Interviewer: The target is ribosomal protein L19 from Chlorophyta: MSLALLVKDIEDRQLKEGLPEVKVGDTVKLNVFFPGAKDKTSKSKKRTQAYTGTIVAKRGAGVNTTITVRRVSRGVGVERIFPLHSPELESITLV

The starting nanobody, numbered sequentially along its chain, is: DVQLVESGGGLVQAGGSLRVSCAASGRTSSINIMGWFRQAPGKEREFVAAILWRSGGTYYADSVKGRFTISRDSAKNTVYLQMNSLKPEDTAVYYCAAIQLTFFLLRRGVDAEVYWGQGTQVTVSS

A model of the two together, with the target as the first chain:
């Protein structure tokens, strides 16, 4: 078994059992797609913006699960709600 | 980043036992999986065993199943590999791996970033 096959087995299990396991208290990095225009030559090149913060709430179940992620920006606390199954959410990483 | 320090390798006779360990430091909260790989001379690095850090779920290569046991100490960020009934074909450099996963929703995939230890030599004499 190679590293790639191990990762694929983990991928298959996580997808069958739902989204990556995250919980309140985790610090995560989210890459979020911009809703933006693109031409044909840049079709696969979508812009994303990183949003890094701490999960303060997780609500819903299954495909309707949302997380509320808090960060501090220029001394001000902000919170943003992300549906985990939104097509605008490119990726999530524990950090 | 994540730093890994391995220990416990050595020379052992066939049929014997050996335990290797790996301590992680640095950004350890980002680790999803810890595990062991090995590389014998002239061969590619191959998977041995892994443990999911949060759930404790374990994976084993068929060649070691029933003989090797992976375990963890979450408080010490340390993973262990107990190797029993060792055979000469188990001779290799054993590498600790810490794996951070990124989950992608668009392509519904998983990417891995792997941090490797320095390796520890295990030699099984006949």

Designer: Every structure and binding effect we discuss is predicted by computation, not measured.

Interviewer: Take N32V, in the nanobody's CDR1 loop. The asparagine only grazes the target's L94.

Designer: The candidate is far less likely to bind, by the model, so the starting sequence remains the working design. No reliable bound arrangement emerges. So faint a contact hardly explains that, and the asparagine may instead help shape its loop.

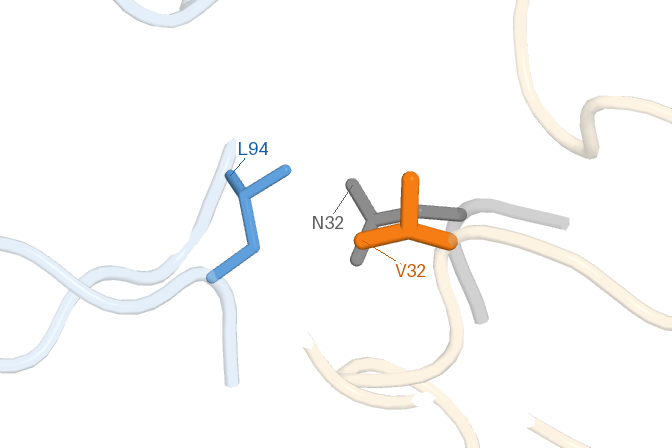
N32V near the target's L94, with the old side chain gray, the new one orange and target residues blue. Here and below, any dashes link polar atoms that lie close in one sampled model; the text counts only contacts that most of the models share.

Interviewer: What about Q100N in CDR3? The glutamine rests on the target's T93 and hydrogen-bonds to the backbone of L94.

Designer: That is predicted to boost binding, and it becomes the working design. Asparagine keeps the hydrogen bond but gives up the T93 packing. Being one carbon shorter, it may hold the same amide group in place with less flexibility.

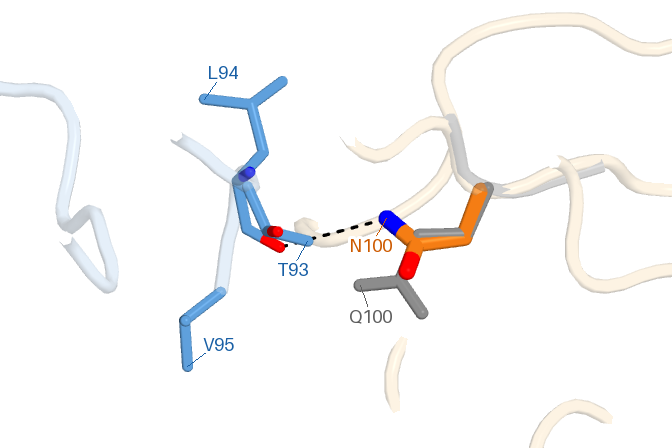
Q100N beside the target's T93, L94 and V95.

Interviewer: Now S30A/L52M/R54K. In CDR1, S30 lies against the target's V95. In CDR2, L52 brushes Q14, while R54 forms a salt bridge with D26 but presses against the similarly charged K23.

Designer: Together they are predicted to be advantageous, and all three carry forward. A30 still meets V95, and M52 lightly touches the target's Q14 and E21. K54 keeps the salt bridge and lies along E21 and K23, and the binder's S55 gains a hydrogen bond to E21. Lysine may fit this mixed-charge patch better, but the candidate cannot separate the three mutations.

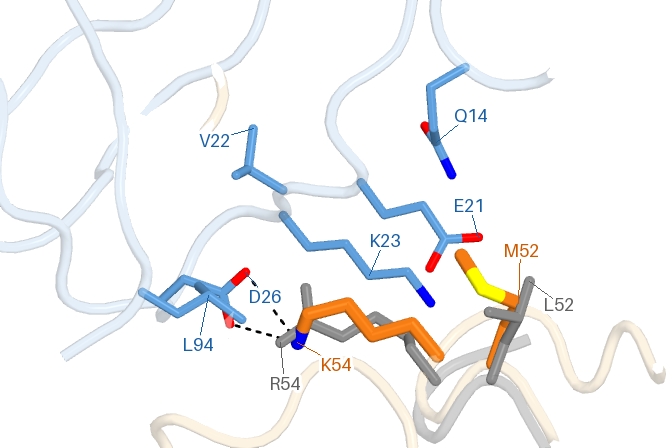
R54K and L52M among the target's Q14, E21, K23 and D26.

Interviewer: And M52L alone, undoing one of them? The methionine has only those light contacts with the target's Q14 and E21.

Designer: It is predicted to be tolerated, with no real gain, so M52 stays. Leucine skims the target's I10 and R13. The binder loses the S55 hydrogen bond to E21 and gains one from Y59 to D9. Methionine was probably not the main source of the previous improvement.

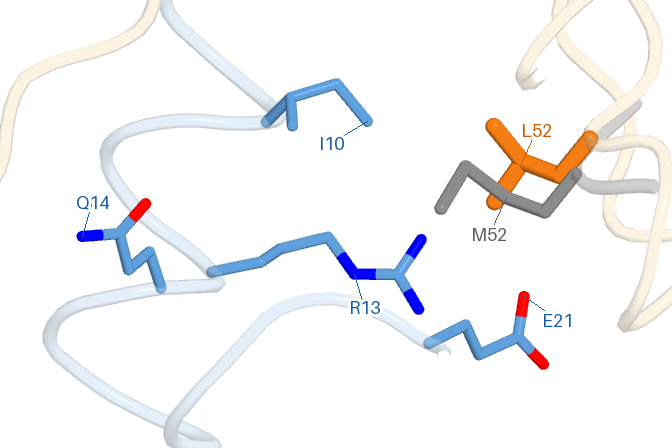
M52L with the target's I10, R13, Q14 and E21.

Interviewer: How does A30V fare? The alanine sits against V95, the last residue of the target chain.

Designer: Predicted binding is essentially unchanged, and the working design keeps alanine. Valine also leans on V95, although the binder's S29 loses its hydrogen bond to that residue's backbone. There seems to be room for a larger nonpolar group, but no net reward.

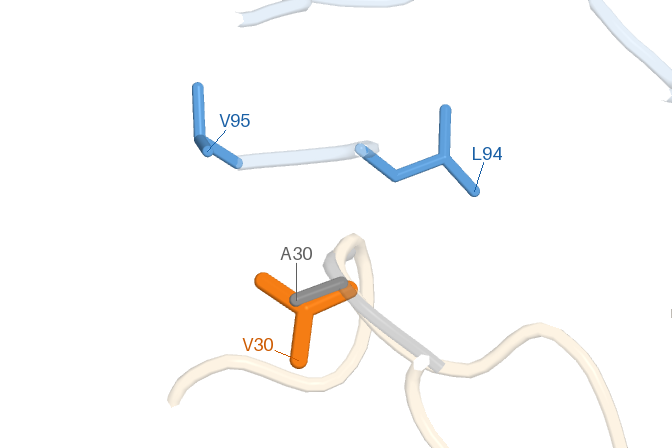
A30V next to the target's L94 and V95.

Interviewer: Next door is I31F, where the isoleucine makes only marginal contact with the target's L94.

Designer: This is predicted to be severely damaging, and it is dropped. The model cannot place the nanobody with confidence. The lost contact is too small to account for that, so perhaps the bulky ring disturbs the packing of CDR1 itself.

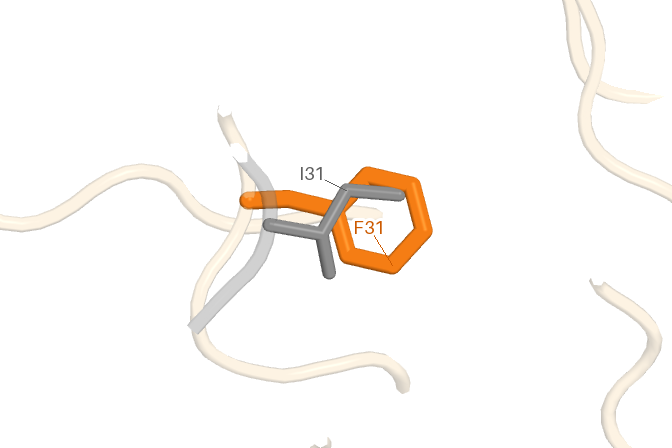
I31F, with no target residue close enough to be drawn.

Interviewer: Consider T102R/L105I/V114G, all in CDR3. T102 hydrogen-bonds to the target's T93, L105 nestles against P20 and L84, and V114 covers L3.

Designer: The combination is predicted to diminish binding and is set aside. R102 trades its T93 bond for a salt bridge with E90 and a hydrogen bond to S91. I105 shifts toward L19, H85, L89 and E90, making a backbone bond with E90. G114 hardly reaches L3, which also loses the binder's framework residue F37. Uncovering that hydrophobic helix residue may outweigh the new polar contacts, though no single mutation can be blamed.

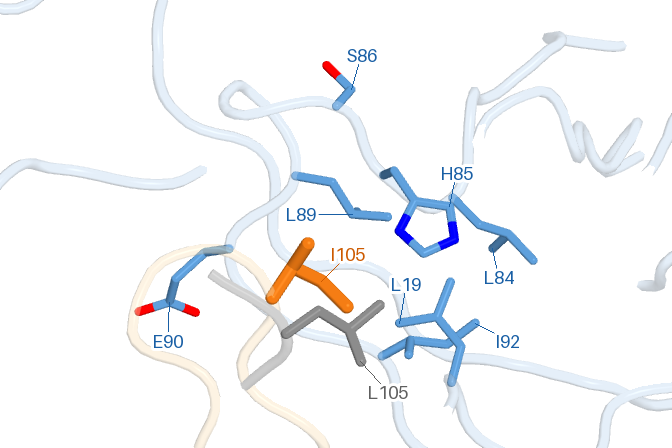
L105I among the target's L19, L84, H85, L89 and E90.

Interviewer: What happens with F104Y? The phenylalanine lies across the target's strand residues E90 and S91.

Designer: The candidate is about as likely to bind, by the model, so F104 stays. Tyrosine covers the same two residues, while the binder's S55 and L106 lose their contacts with E21 and P87. The ring probably does the work, with the hydroxyl adding little.

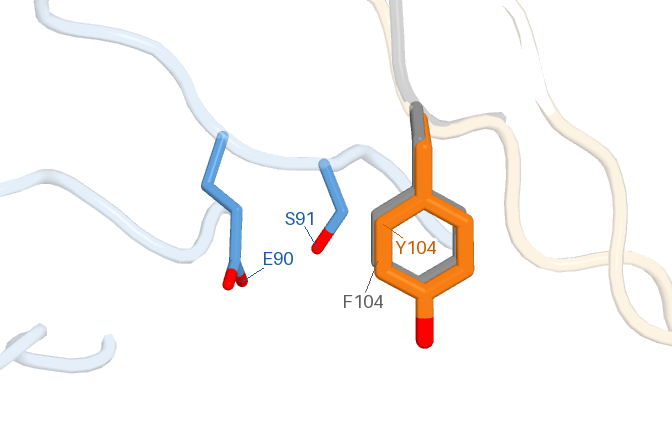
F104Y over the target's E90 and S91.

Interviewer: Then S29Q/F103V/F104Y. S29 hydrogen-bonds to the backbone of the target's V95. F103 packs against Q14 and P20 and pairs its backbone with I92, and F104 lies on E90 and S91.

Designer: Predicted binding falls sharply, no dependable complex forms, and none of these is kept. Since F104Y alone is tolerated, suspicion falls on the other two. Valine may be too small to replace the ring at 103, or glutamine too long for 29.

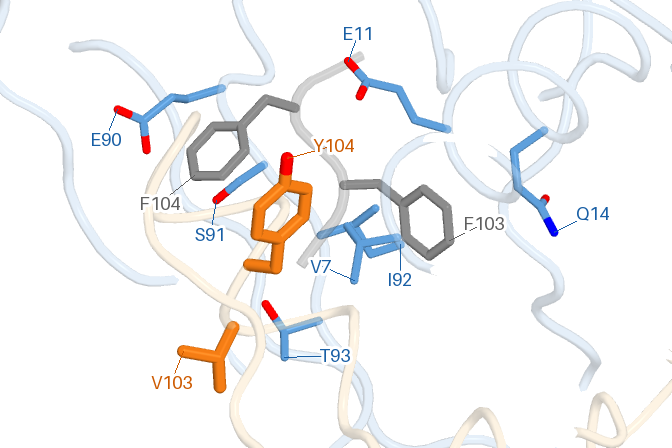
F103V and F104Y laid onto the earlier design's pose, near the target's Q14, E90, S91 and I92.

Interviewer: Back in CDR1, what about R27F? The arginine just skims the target's V95.

Designer: The model makes this candidate less likely to bind, so arginine remains. Phenylalanine finds no consistent contact with the target. The contacts say little about why, but an exposed hydrophobic ring may suit this edge worse than a charged side chain.

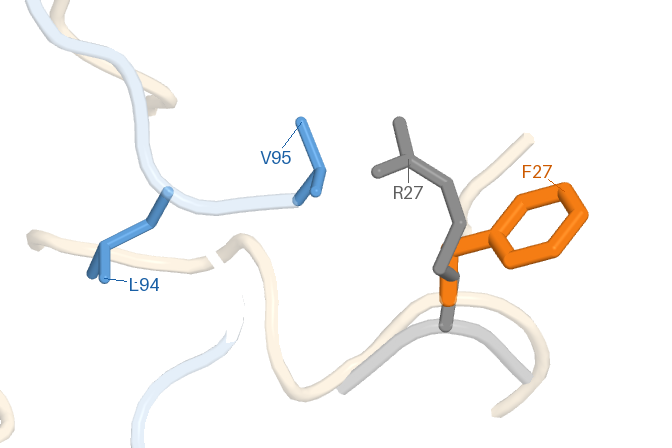
R27F near the target's L94 and V95.

Interviewer: And L105P? That CDR3 leucine rests against the target's P20 and L84.

Designer: It is predicted to be advantageous and joins the working design. Proline settles against L84 and H85. The binder's F103 now also reaches I10 and L19, and G109 makes a backbone hydrogen bond to Q14, although I33 loses touch with I10. Proline restricts the backbone, so it may hold CDR3 in a shape that seats its neighbors better.

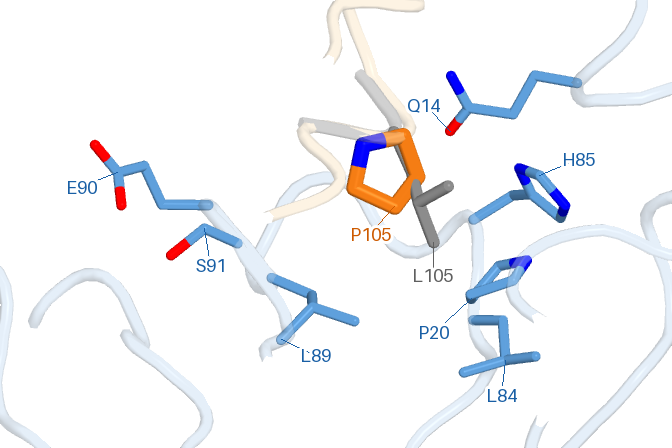
L105P with the target's Q14, P20, L84 and H85.

Interviewer: Take A30S/M52L/F104H. A30 touches the target's V95, M52 now packs against E21, and F104 spans E90 and S91.

Designer: Those are predicted to diminish binding, and the working design stands. S30 still meets V95, L52 only brushes I10 and R13, and H104 hydrogen-bonds to E90 while resting on S91. However, the binder's F103 loses L19, G109 loses Q14, and V110 loses I10. The new hydrogen bonds apparently fail to compensate, but the cause could lie with any of the three.

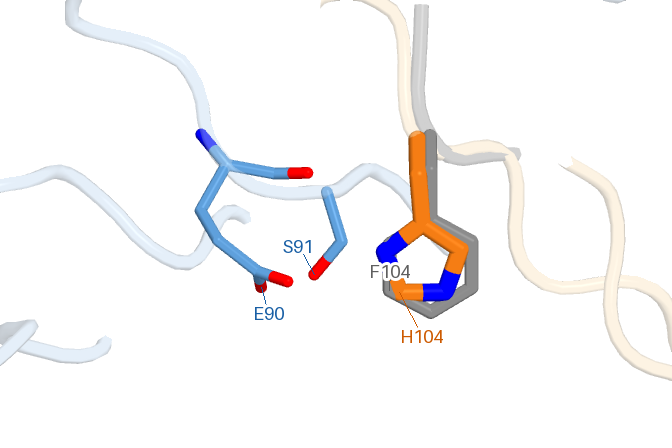
F104H beside the target's E90 and S91.

Interviewer: What does A30S do by itself to that alanine's contact with the target's V95?

Designer: Alone it is also predicted to be damaging, so A30 stays. Serine still touches V95, while the binder's F47 and P105 lose S2 and H85. With alanine and valine performing alike, I infer that a nonpolar group suits this hydrophobic neighbor better than a hydroxyl. This mutation could also explain some of the previous candidate's decline.

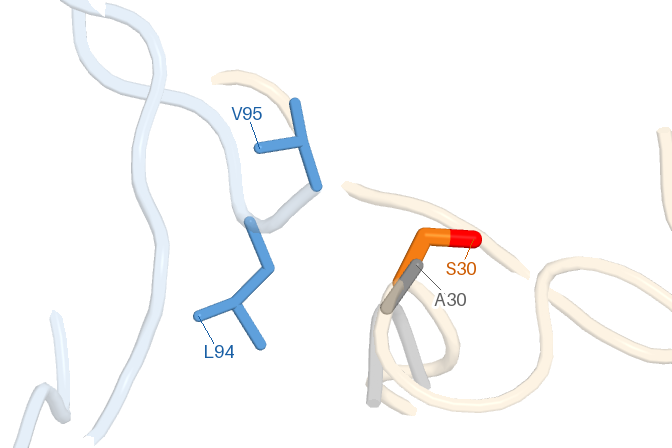
A30S next to the target's L94 and V95.

Interviewer: How about P105V? The proline is tucked against the target's L84 and H85.

Designer: Valine leaves the nanobody less likely to bind, by the model, and proline is retained. V105 contacts H85, L89 and E90, and makes a backbone hydrogen bond to E90 that proline cannot donate. Yet the binder's F103, G109 and V110 lose L19, Q14 and V7, respectively. That supports the idea that overall loop shape matters more here than one extra bond.

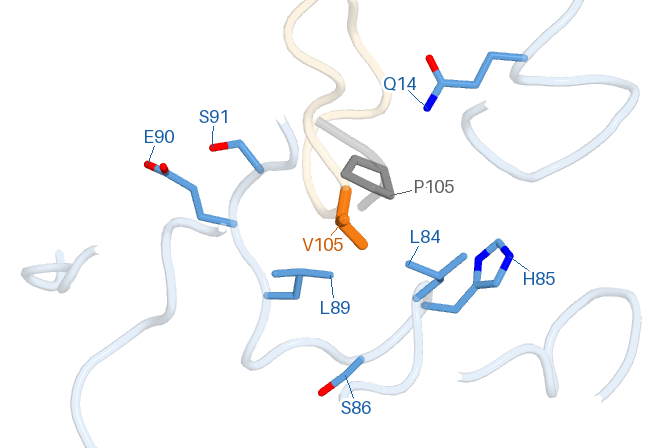
P105V among the target's L84, H85, L89 and E90.

Interviewer: Now S29I, replacing the serine that hydrogen-bonds to the backbone of the target's V95.

Designer: It is predicted to diminish binding greatly and is not adopted. Isoleucine packs against V95 without the bond, and contacts with the target's S2, L19 and Q14 disappear elsewhere. A30V lost the same bond at no clear cost, so isoleucine's bulk may matter too. The earlier candidate with glutamine here fits that reading without proving it.

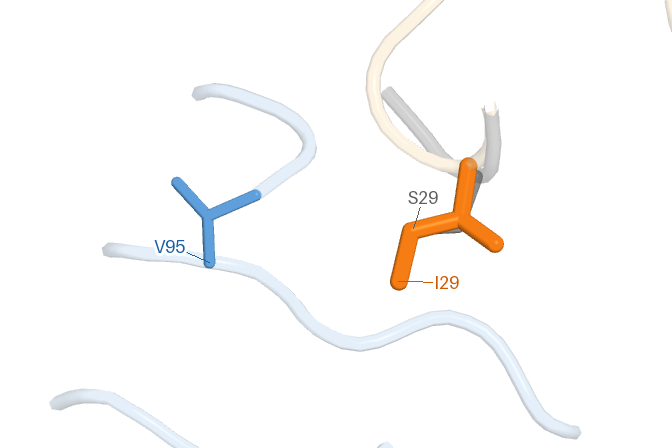
S29I beside the target's V95.

Interviewer: What about L101S in CDR3? The leucine leans on I10 in the target's helix.

Designer: This candidate is much less likely to bind, by the model, so leucine stays. No convincing docked structure appears. A small polar serine probably cannot replace the hydrophobic cover that leucine gives I10.

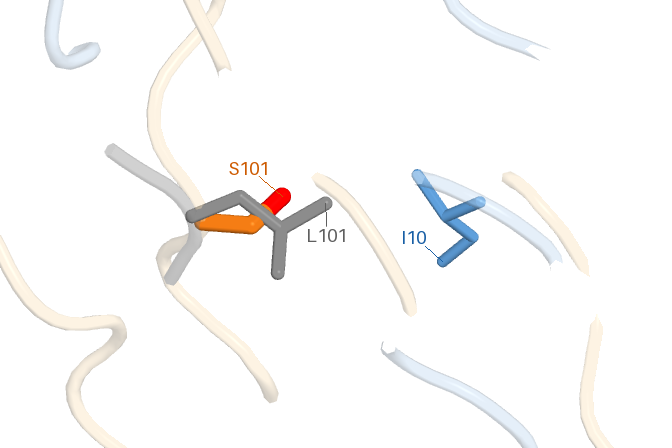
L101S laid onto the earlier design's pose, near the target's I10.

Interviewer: And N100T? The asparagine hydrogen-bonds to the backbone of the target's L94.

Designer: The mutation is predicted to be highly damaging, and N100 is kept. Threonine holds no stable target contact, and the binder's F103 slips off I10 and L19. Glutamine and asparagine both make the L94 bond, which suggests that the site needs an amide's reach and geometry, beyond simple polarity.

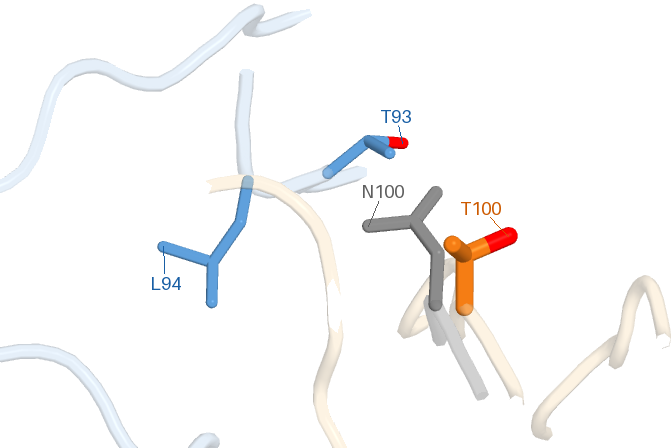
N100T beside the target's T93 and L94.

Interviewer: Consider L101V, another substitution for the leucine that covers the target's I10.

Designer: Predicted binding drops steeply, leaving the working design unchanged. Valine loses I10 and only grazes I92 and T93. The binder's F103 also loses I10, although I33 picks it up. Taken with the serine result, this suggests that position 101 needs leucine's length as well as its hydrophobicity.

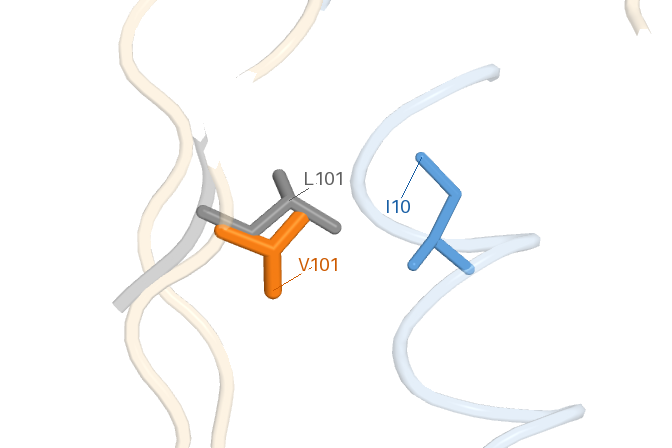
L101V near the target's I10.

Interviewer: Which design comes out best overall?

Designer: The one carrying S30A/L52M/R54K/Q100N/L105P. It is far more likely to bind than the start, by the model, though its predicted interface is only moderately confident.

Its sequence is: DVQLVESGGGLVQAGGSLRVSCAASGRTSAINIMGWFRQAPGKEREFVAAIMWKSGGTYYADSVKGRFTISRDSAKNTVYLQMNSLKPEDTAVYYCAAINLTFFPLRRGVDAEVYWGQGTQVTVSS

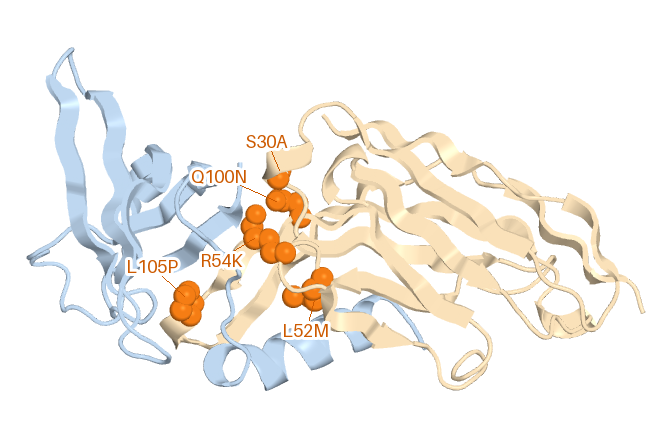
The final complex, with the target pale blue, the nanobody pale orange and side chains that differ from the start as orange spheres.

Interviewer: So what does this target want from a binder?

Designer: The predictions favor a CDR3 that engages both the target's first helix and its last strand. On the binder, that means asparagine at 100 for the L94 backbone, leucine at 101 for I10, phenylalanine or tyrosine at 104 over E90 and S91, and proline at 105 against L84 and H85. T102 bonds to T93, F103 packs widely while pairing with the I92 backbone, and V114 covers L3, though these three are only changed in combinations.

Around that core, the predictions favor serine at 29 and a small nonpolar residue at 30 beside the target's V95. K54 supplies a positive charge for D26, and 52 accepts methionine or leucine. They argue against shortening L101, putting threonine at 100, or introducing new hydrophobic side chains at 27, 29, 31 and 32, even where those positions scarcely touch the target. An added hydrogen bond or salt bridge appears to be a poor trade when it costs packing elsewhere.